# Changing a nanobody against a bacterial thioesterase domain-containing protein

The target, a bacterial thioesterase domain-containing protein: MAPGTLIENLGIEIVEIRDDALVGRMPVDHRSVQPAGVLHGGASVALAETLASWAGYLAVDRERFHVVGMEINANHLRPISSGWVIGTVTAINVGRRVHVWEIRIADEAGRLVCVSRCTLAVIEQRSTYATPDARA

The starting nanobody, numbered sequentially along its chain: EVQLVESGGGLVQPGGSLTLSCAASGFTLSDYAMAWYRQAPGKKRELVAFIFQDDYAFYMDSVKGRFTISRDNAKNSVYLQMNSLRAEDTAVYYCAAISQGGFRLSWGQGTLVTVSS

In silico complex, binder last:
């Protein structure tokens, strides 16, 4: 558990990992609703960004690379006021320098609540130059 | 090829504990996210616990506070500590590795856990 993070505060969870997708969920409750009592569009975007970031993290060689968000867009298609939203992230393009992920967020009945696209930059990790190979 | 071998399953009484182990060969475990899944008779395989390469872990609600996933990179192994076992935890438990470059899962053969009085 990672206390004090947005992921924890919003109750975001991984619920499934498939060969071509990562699935997470987020509760629709007082932490995520806007003043009219429906899910805040920004909360949907937080779920989408989180899933895309995890997918990117899983898709790269972490010893050499990490991913950072560059852009996210979203279309909010259906209001929801309770229960859970379920987000599914799949690849549009997983390149050496740039990833583009699609996130489809649905209610528990499978009705589409939000569709999002997230672009990640792939950035090289700093290496440690002082390796023992220099003396071998 | 990636190979995963689970061990540590068996028969245990309700309230008891077991530690499952998953030994990896053909790859360096620290480069991969790892997961435990389980499949009860007549049910689909479900995620139980998941650990990122940097040891950030997630648990399904049904096992939170009772199960702990961990890894030992020196032994190229991942573990599932199961405490306070219940009858509904009876299942074949599978270790899985998530391949780099996509969401490709490599599976072990599974180890049976039976929780029965």
């Amino acid at each position: 558990m990672a206390p004090g993070t947005l992921i924890e505060n919003l109750g975001i969870e991984i619920v499934e990992i498939r060969d071509d997708a990562l699935v997470g969920r987020m509760p629709v409750d007082h932490r995520s609703v806007q003043p009219a009592g429906v899910l805040h569009g920004g909360a949907s975007v937080a779920l989408a960004e989180t899933l895309a970031s995890w997918a990117g993290y899983l898709a790269v060689d972490r010893e050499r690379f990490h991913v950072v968000g560059m852009e996210i867009n979203a279309n909010h298609l259906r209001p929801i006021s309770s229960g859970w939203v379920i987000g599914t992230v799949t690849a549009i393009n997983v390149g050496r320098r740039v990833h583009v992920w699609e996130i489809r967020i649905a209610d528990e009945a499978g009705r589409l609540v939000c569709v999002s696209r997230c672009t990640l930059a792939v950035i090289e990790q700093r290496s440690t130059y002082a390796t023992p190979d220099a003396r071998a | 090829e990636v190979q995963l071998v689970e061990s540590g399953g068996g028969l245990v009484q309700p309230g008891g504990s077991l530690t499952l182990s998953c030994a990896a060969s053909g790859f360096t475990l620290s480069d991969y996210a790892m997961a435990w899944y389980r499949q009860a008779p007549g049910k689909k395989r479900e995620l139980v616990a998941f650990i990122f390469q940097d040891d950030y872990a997630f648990y399904m609600d049904s096992v939170k506070g009772r199960f702990t996933i961990s890894r030992d990179n020196a032994k190229n192994s991942v573990y599932l500590q199961m405490n306070s076992l219940r009858a509904e935890d009876t299942a074949v438990y599978y270790c899985a590795a998530i391949s780099q470059g996509g969401f490709r899962l490599s599976w072990g053969q599974g180890t049976l856990v039976t929780v029965s009085s």

Every structure and binding outcome here is a computational prediction, not a measurement.

## Tyr56 to Phe and Arg104 to Lys

The binder's Tyr56, in CDR2, rests against target Met1 and Ala2, while Arg104, in CDR3, grazes target Asp19. With Phe and Lys in their places, the mutant is expected to bind about as tightly as the starting design, which remains the baseline. Both new side chains only brush the same partners, suggesting that neither site contributes much.

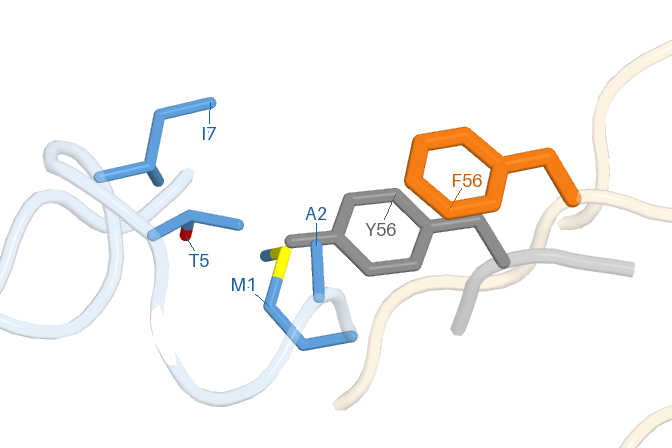
Tyr56 to Phe, with the old side chain gray, the new one orange, and target Met1, Ala2, Thr5 and Ile7 blue. These views use one predicted model apiece and draw its polar contacts as dashes; the text counts only contacts that most of the models share.

## Asp31 to Asn

Binder Asp31, in CDR1, lies near two acidic target residues, Asp61 and Glu63. With the change to Asn, predicted affinity increases, and this mutant becomes the baseline. Asn31 hardly meets either residue, so the likely benefit is relief of charge repulsion. Binder Gln53 also gains a hydrogen bond to the backbone of target Tyr57.

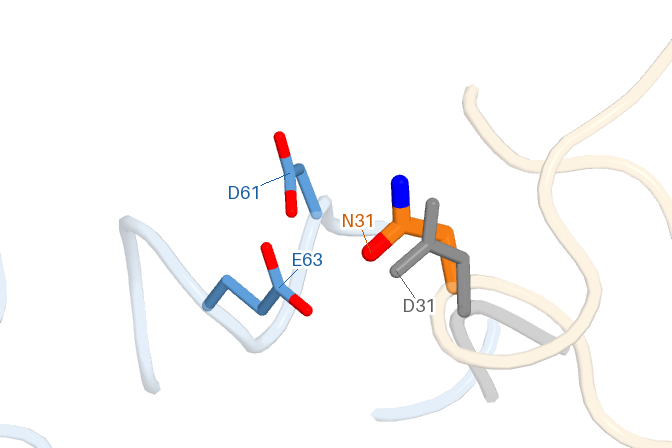
Asp31 to Asn, beside target Asp61 and Glu63.

## Asp54 to Trp

Binder Asp54, in CDR2, sits against target Tyr57. The change to Trp is predicted to stabilize binding and is carried forward. The new residue has the same partner, but its broad indole ring probably covers the tyrosine better than a small, charged carboxylate can.

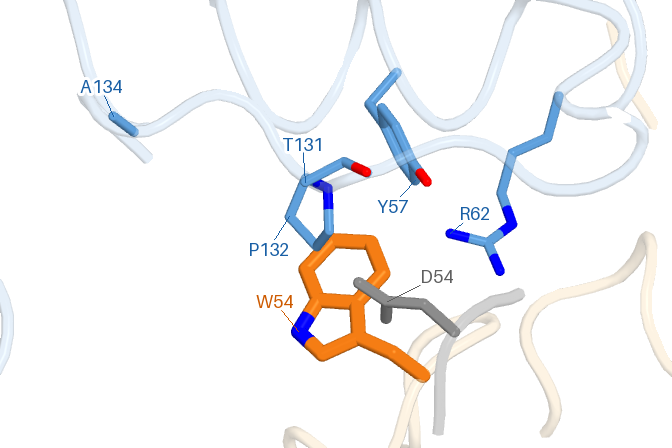
Asp54 to Trp, with target Tyr57, Arg62 and Pro132.

## Ile98 to Trp and Leu105 to Arg

In the binder's CDR3, Ile98 and Leu105 both touch target Ile17, and the Leu105 backbone hydrogen-bonds to target Asp19. The computed effect of changing them to Trp and Arg is favorable, and both join the baseline.

Trp98 reaches target Leu58 as well as Ile17. Arg105 forms a salt bridge with target Asp19, lies along Arg18 and hydrogen-bonds to the Ile17 backbone. Fuller hydrophobic packing and charge pairing may both help, but this mutant cannot separate them.

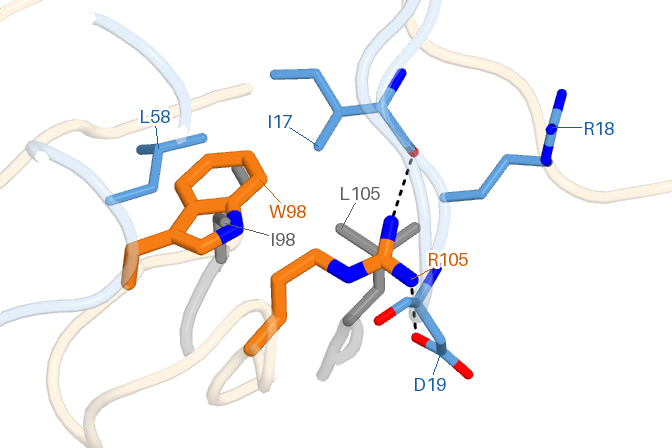
Ile98 to Trp and Leu105 to Arg, with target Ile17, Arg18, Asp19 and Leu58.

## Phe58 to Val

Binder Phe58, in CDR2, nestles against Glu13 and Ile14 on a target strand and Trp54 on a target helix. The Val mutant is predicted to be strongly affinity-reducing and is set aside. Val58 reaches only Ile14, apparently too short to span strand and helix.

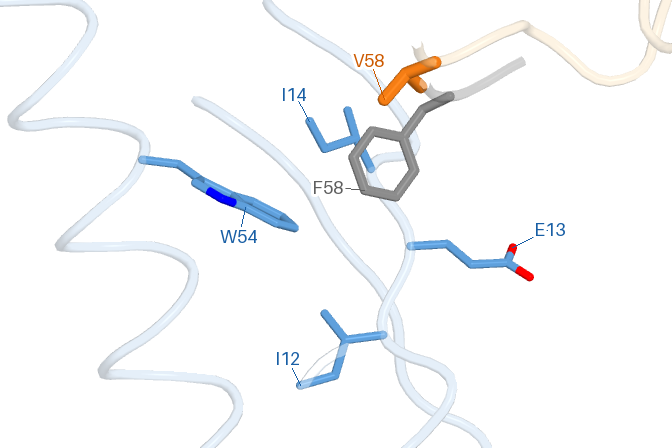
Phe58 to Val, with target Ile12, Glu13, Ile14 and Trp54.

## Phe52 to Val and Phe58 to Tyr

Binder Phe52, also in CDR2, contacts target Ile14, Trp54 and Tyr57, sharing the first two with Phe58. With Val52 and Tyr58 in place, the modelled binder plausibly binds far worse, so the baseline stands.

Val52 retains only Tyr57 and Tyr58 only Ile14, leaving neither on target Trp54. The cause could be the missing ring, a poorly accommodated hydroxyl, or both.

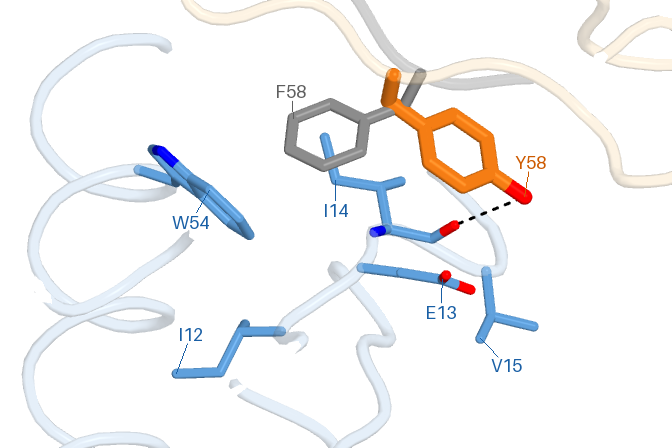
Phe58 to Tyr, with target Glu13, Ile14, Val15 and Trp54.

## Tyr56 to Asp

In the baseline, binder Tyr56 leans on target Met1, Ala2 and Ile7. The Asp mutant is expected to bind about as tightly, and Tyr stays. Asp56 still touches Met1 and hydrogen-bonds to the Ala2 backbone. Tolerance of both Phe and Asp suggests that the target's N-terminus asks little of this position.

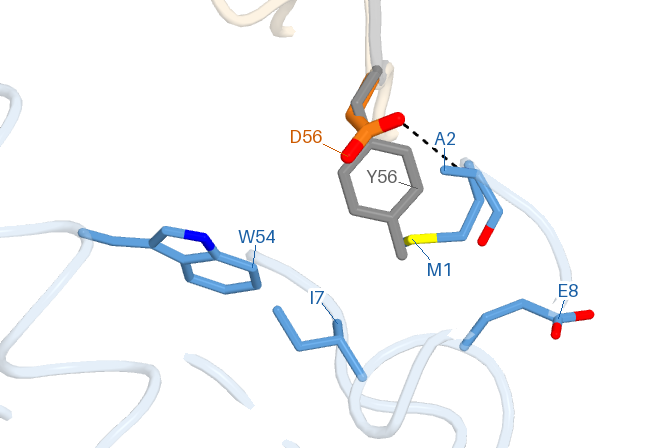
Tyr56 to Asp, with target Met1, Ala2, Ile7 and Glu8.

## Phe58 to Leu

Leu replaces the binder ring that contacts target Glu13, Ile14 and Trp54. As a result, predicted affinity falls sharply, and Phe58 is retained. Leu58 touches Ile14 and Trp54 but misses Glu13, and binder Phe52 loses contact with target Ile14. Hydrophobicity alone seems insufficient here, and the flat shape of the ring probably matters.

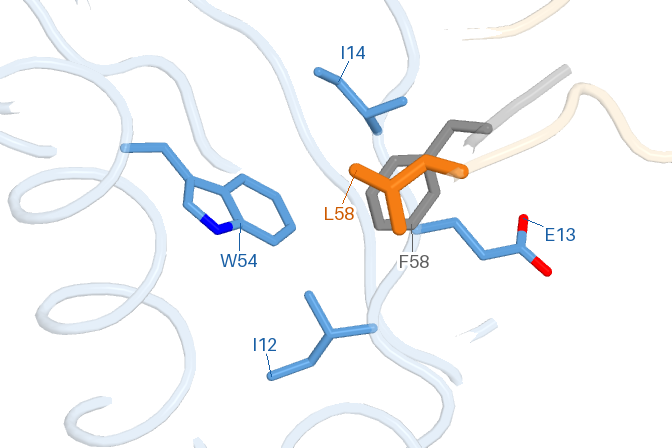
Phe58 to Leu, with target Ile12, Glu13, Ile14 and Trp54.

## Trp54 to Tyr

The binder's Trp54 lies against target Tyr57. Changing it to Tyr is predicted to destabilize binding, so the baseline keeps Trp. Tyr54 makes no lasting contact with the target, which suggests that this site benefits from the larger indole surface rather than from just any aromatic ring.

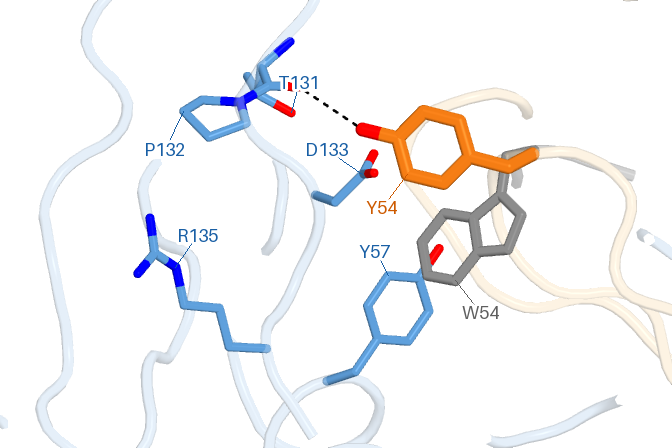
Binder Trp54 to Tyr, with target Tyr57, Pro132, Asp133 and Arg135.

## Trp98 to Phe

Binder Trp98 bridges target Ile17 and Leu58. The computed effect of changing it to Phe is roughly neutral, and the baseline is unchanged. Phe98 reaches both residues, so a smaller aromatic ring appears adequate for this hydrophobic patch.

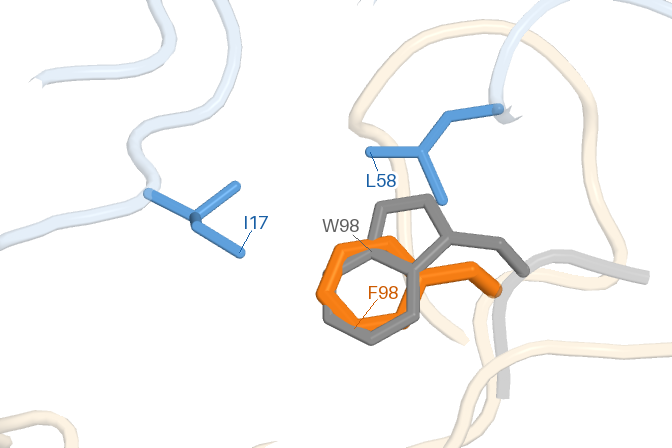
Trp98 to Phe, with target Ile17 and Leu58.

## Tyr32 to Phe

Binder Tyr32, in CDR1, hydrogen-bonds to target Asp61 and rests on Glu63. The prediction classes the Phe mutant as affinity-reducing, and it is dropped. The ring still meets Glu63, but without the hydroxyl the bond to Asp61 disappears. That loss is a likely cause, along with the hydrogen bonds that binder Gln53 no longer makes to target Tyr57.

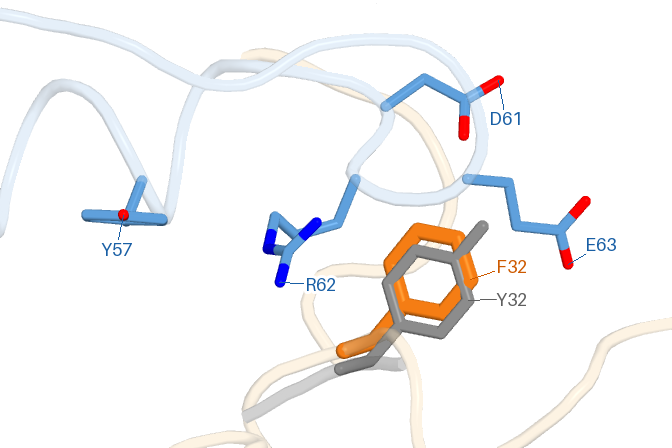
Tyr32 to Phe, with target Tyr57, Asp61, Arg62 and Glu63.

## Gly102 to Ser

Binder Gly102, in CDR3, shares a main-chain hydrogen bond with target Ala59. With Ser in its place, the modelled binder plausibly binds better and becomes the baseline.

Ser102 only skims target Leu58 and Ala59, so its own contacts do not explain the gain. Neighboring Phe103 picks up target Ile17 and releases Asp20, which may reflect a shift of the loop.

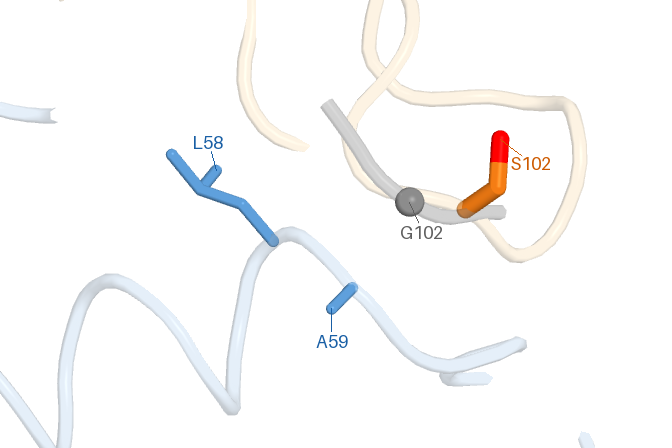
Gly102 to Ser, with target Leu58 and Ala59.

## Trp54 to Asp and Phe58 to His

Binder Trp54 covers target Tyr57, while Phe58 meets target Glu13, Ile14 and Trp54. The mutant carrying Asp and His is expected to bind much less tightly than the baseline, and neither change is kept.

Asp54 has no stable partner. His58 preserves the contacts of Phe and adds a hydrogen bond to the Ile14 backbone. Lost packing on Tyr57 and the cost of burying a more polar ring could each contribute.

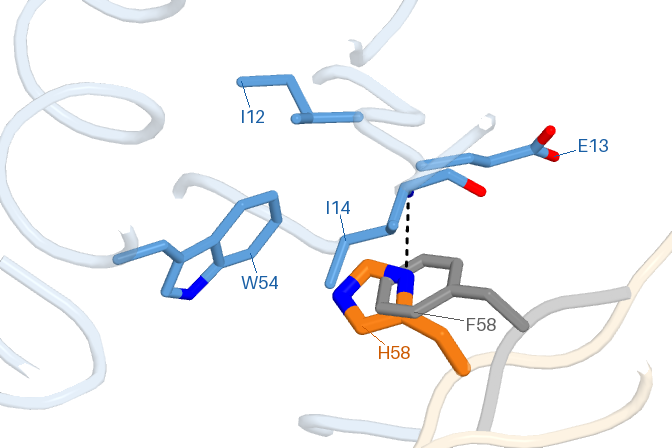
Phe58 to His, with target Ile12, Glu13, Ile14 and Trp54.

## Ala33 to Gly and Trp54 to Asp

The binder's Ala33, in CDR1, and Trp54 both contact target Tyr57. When they become Gly and Asp, predicted affinity drops steeply, and the baseline stands.

Gly33 merely grazes target Leu58, Asp54 scarcely reaches Tyr57, and binder Gln53 loses its hydrogen bonds to that tyrosine. A looser hold around Tyr57 is the likely reason, though the share of each change is unknown.

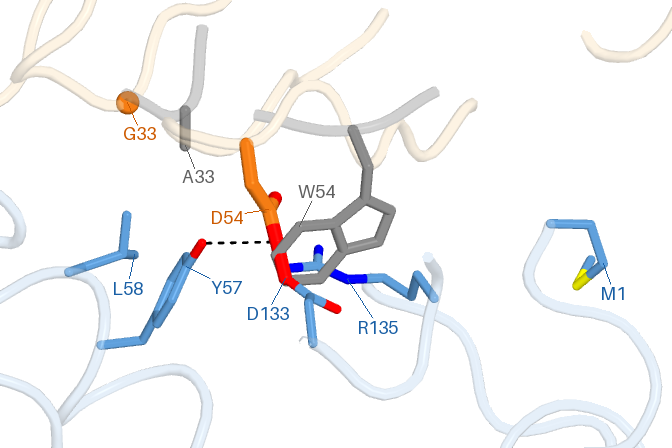
Binder Ala33 to Gly and Trp54 to Asp, with target Tyr57 and Leu58.

## Phe58 to Asn

A small amide replaces the binder's phenyl ring against target Glu13, Ile14 and Trp54. The change is predicted to destabilize binding severely and is not adopted. Asn58 keeps Glu13 and Ile14 and hydrogen-bonds to the Ile14 backbone, but loses target Trp54. The polar bond apparently cannot make up for the aromatic packing.

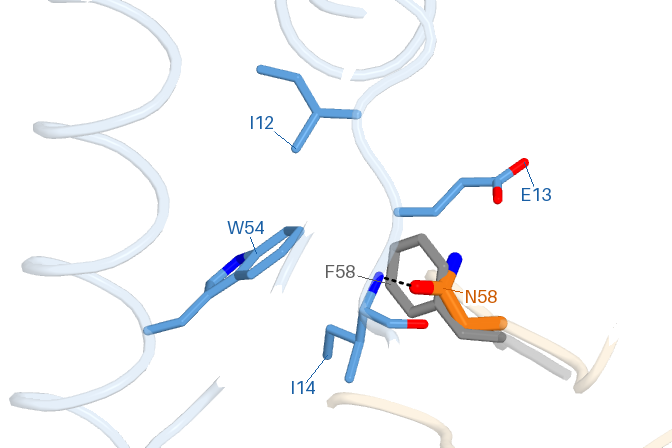
Phe58 to Asn, with target Ile12, Glu13, Ile14 and Trp54.

## Phe58 to Asn and Trp98 to Ile

Binder Phe58 spans target Glu13, Ile14 and Trp54, and binder Trp98 spans target Ile17 and Leu58. The computed effect of changing them to Asn and Ile is strongly unfavorable, so both are discarded.

Asn58 again trades target Trp54 for a backbone hydrogen bond, and Ile98 falls short of Leu58. Since Asn58 alone already brings a large predicted loss, this mutant says little about Ile98.

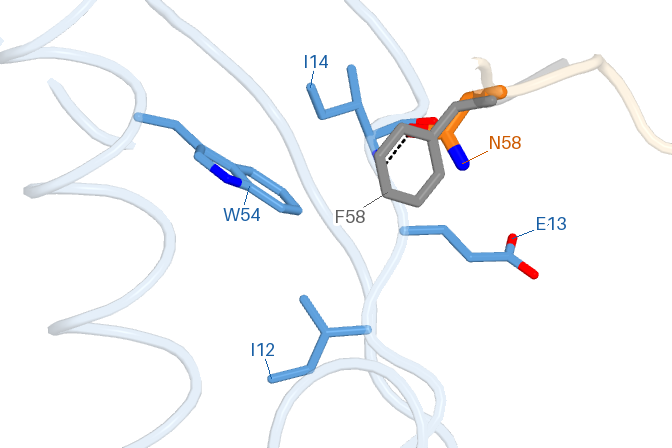
Phe58 to Asn in the double mutant, with target Ile12, Glu13, Ile14 and Trp54.

## The design with Asn31, Trp54, Trp98, Ser102 and Arg105

The best design overall combines Asp31 to Asn, Asp54 to Trp, Ile98 to Trp, Gly102 to Ser and Leu105 to Arg. It is predicted to bind far better than the start, and its interface is modelled with confidence.

Final sequence: EVQLVESGGGLVQPGGSLTLSCAASGFTLSNYAMAWYRQAPGKKRELVAFIFQWDYAFYMDSVKGRFTISRDNAKNSVYLQMNSLRAEDTAVYYCAAWSQGSFRRSWGQGTLVTVSS

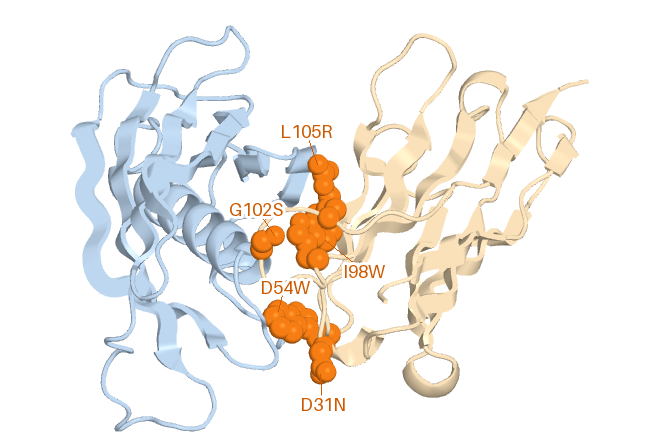
The final complex, with the target pale blue, the binder pale orange and the changed side chains as orange spheres.

## What this target wants from a binder

The predictions favor an aromatic core over the target's Ile14, Ile17, Trp54, Tyr57 and Leu58. Binder position 58 looks especially demanding, since every mutant lacking its Phe fares far worse. Binder position 54 does best with Trp, while position 98 accepts Trp or Phe. The binder's Phe50, Phe52 and Phe103 complete this core, although none is changed on its own.

Around the core, the predictions favor polar groups suited to the target's acidic residues. Binder position 31 prefers neutral Asn to Asp, and position 32 prefers Tyr with its hydroxyl. Arg105 pairs with target Asp19, though its benefit is seen only alongside Trp98. Ser is preferred to Gly at binder position 102 for unclear reasons, and position 56 is tolerant.

The changes to avoid are placing negative charge beside target Asp61 and Glu63, shrinking the side chain that covers target Tyr57, and giving up ring packing on target Trp54, even in exchange for a hydrogen bond.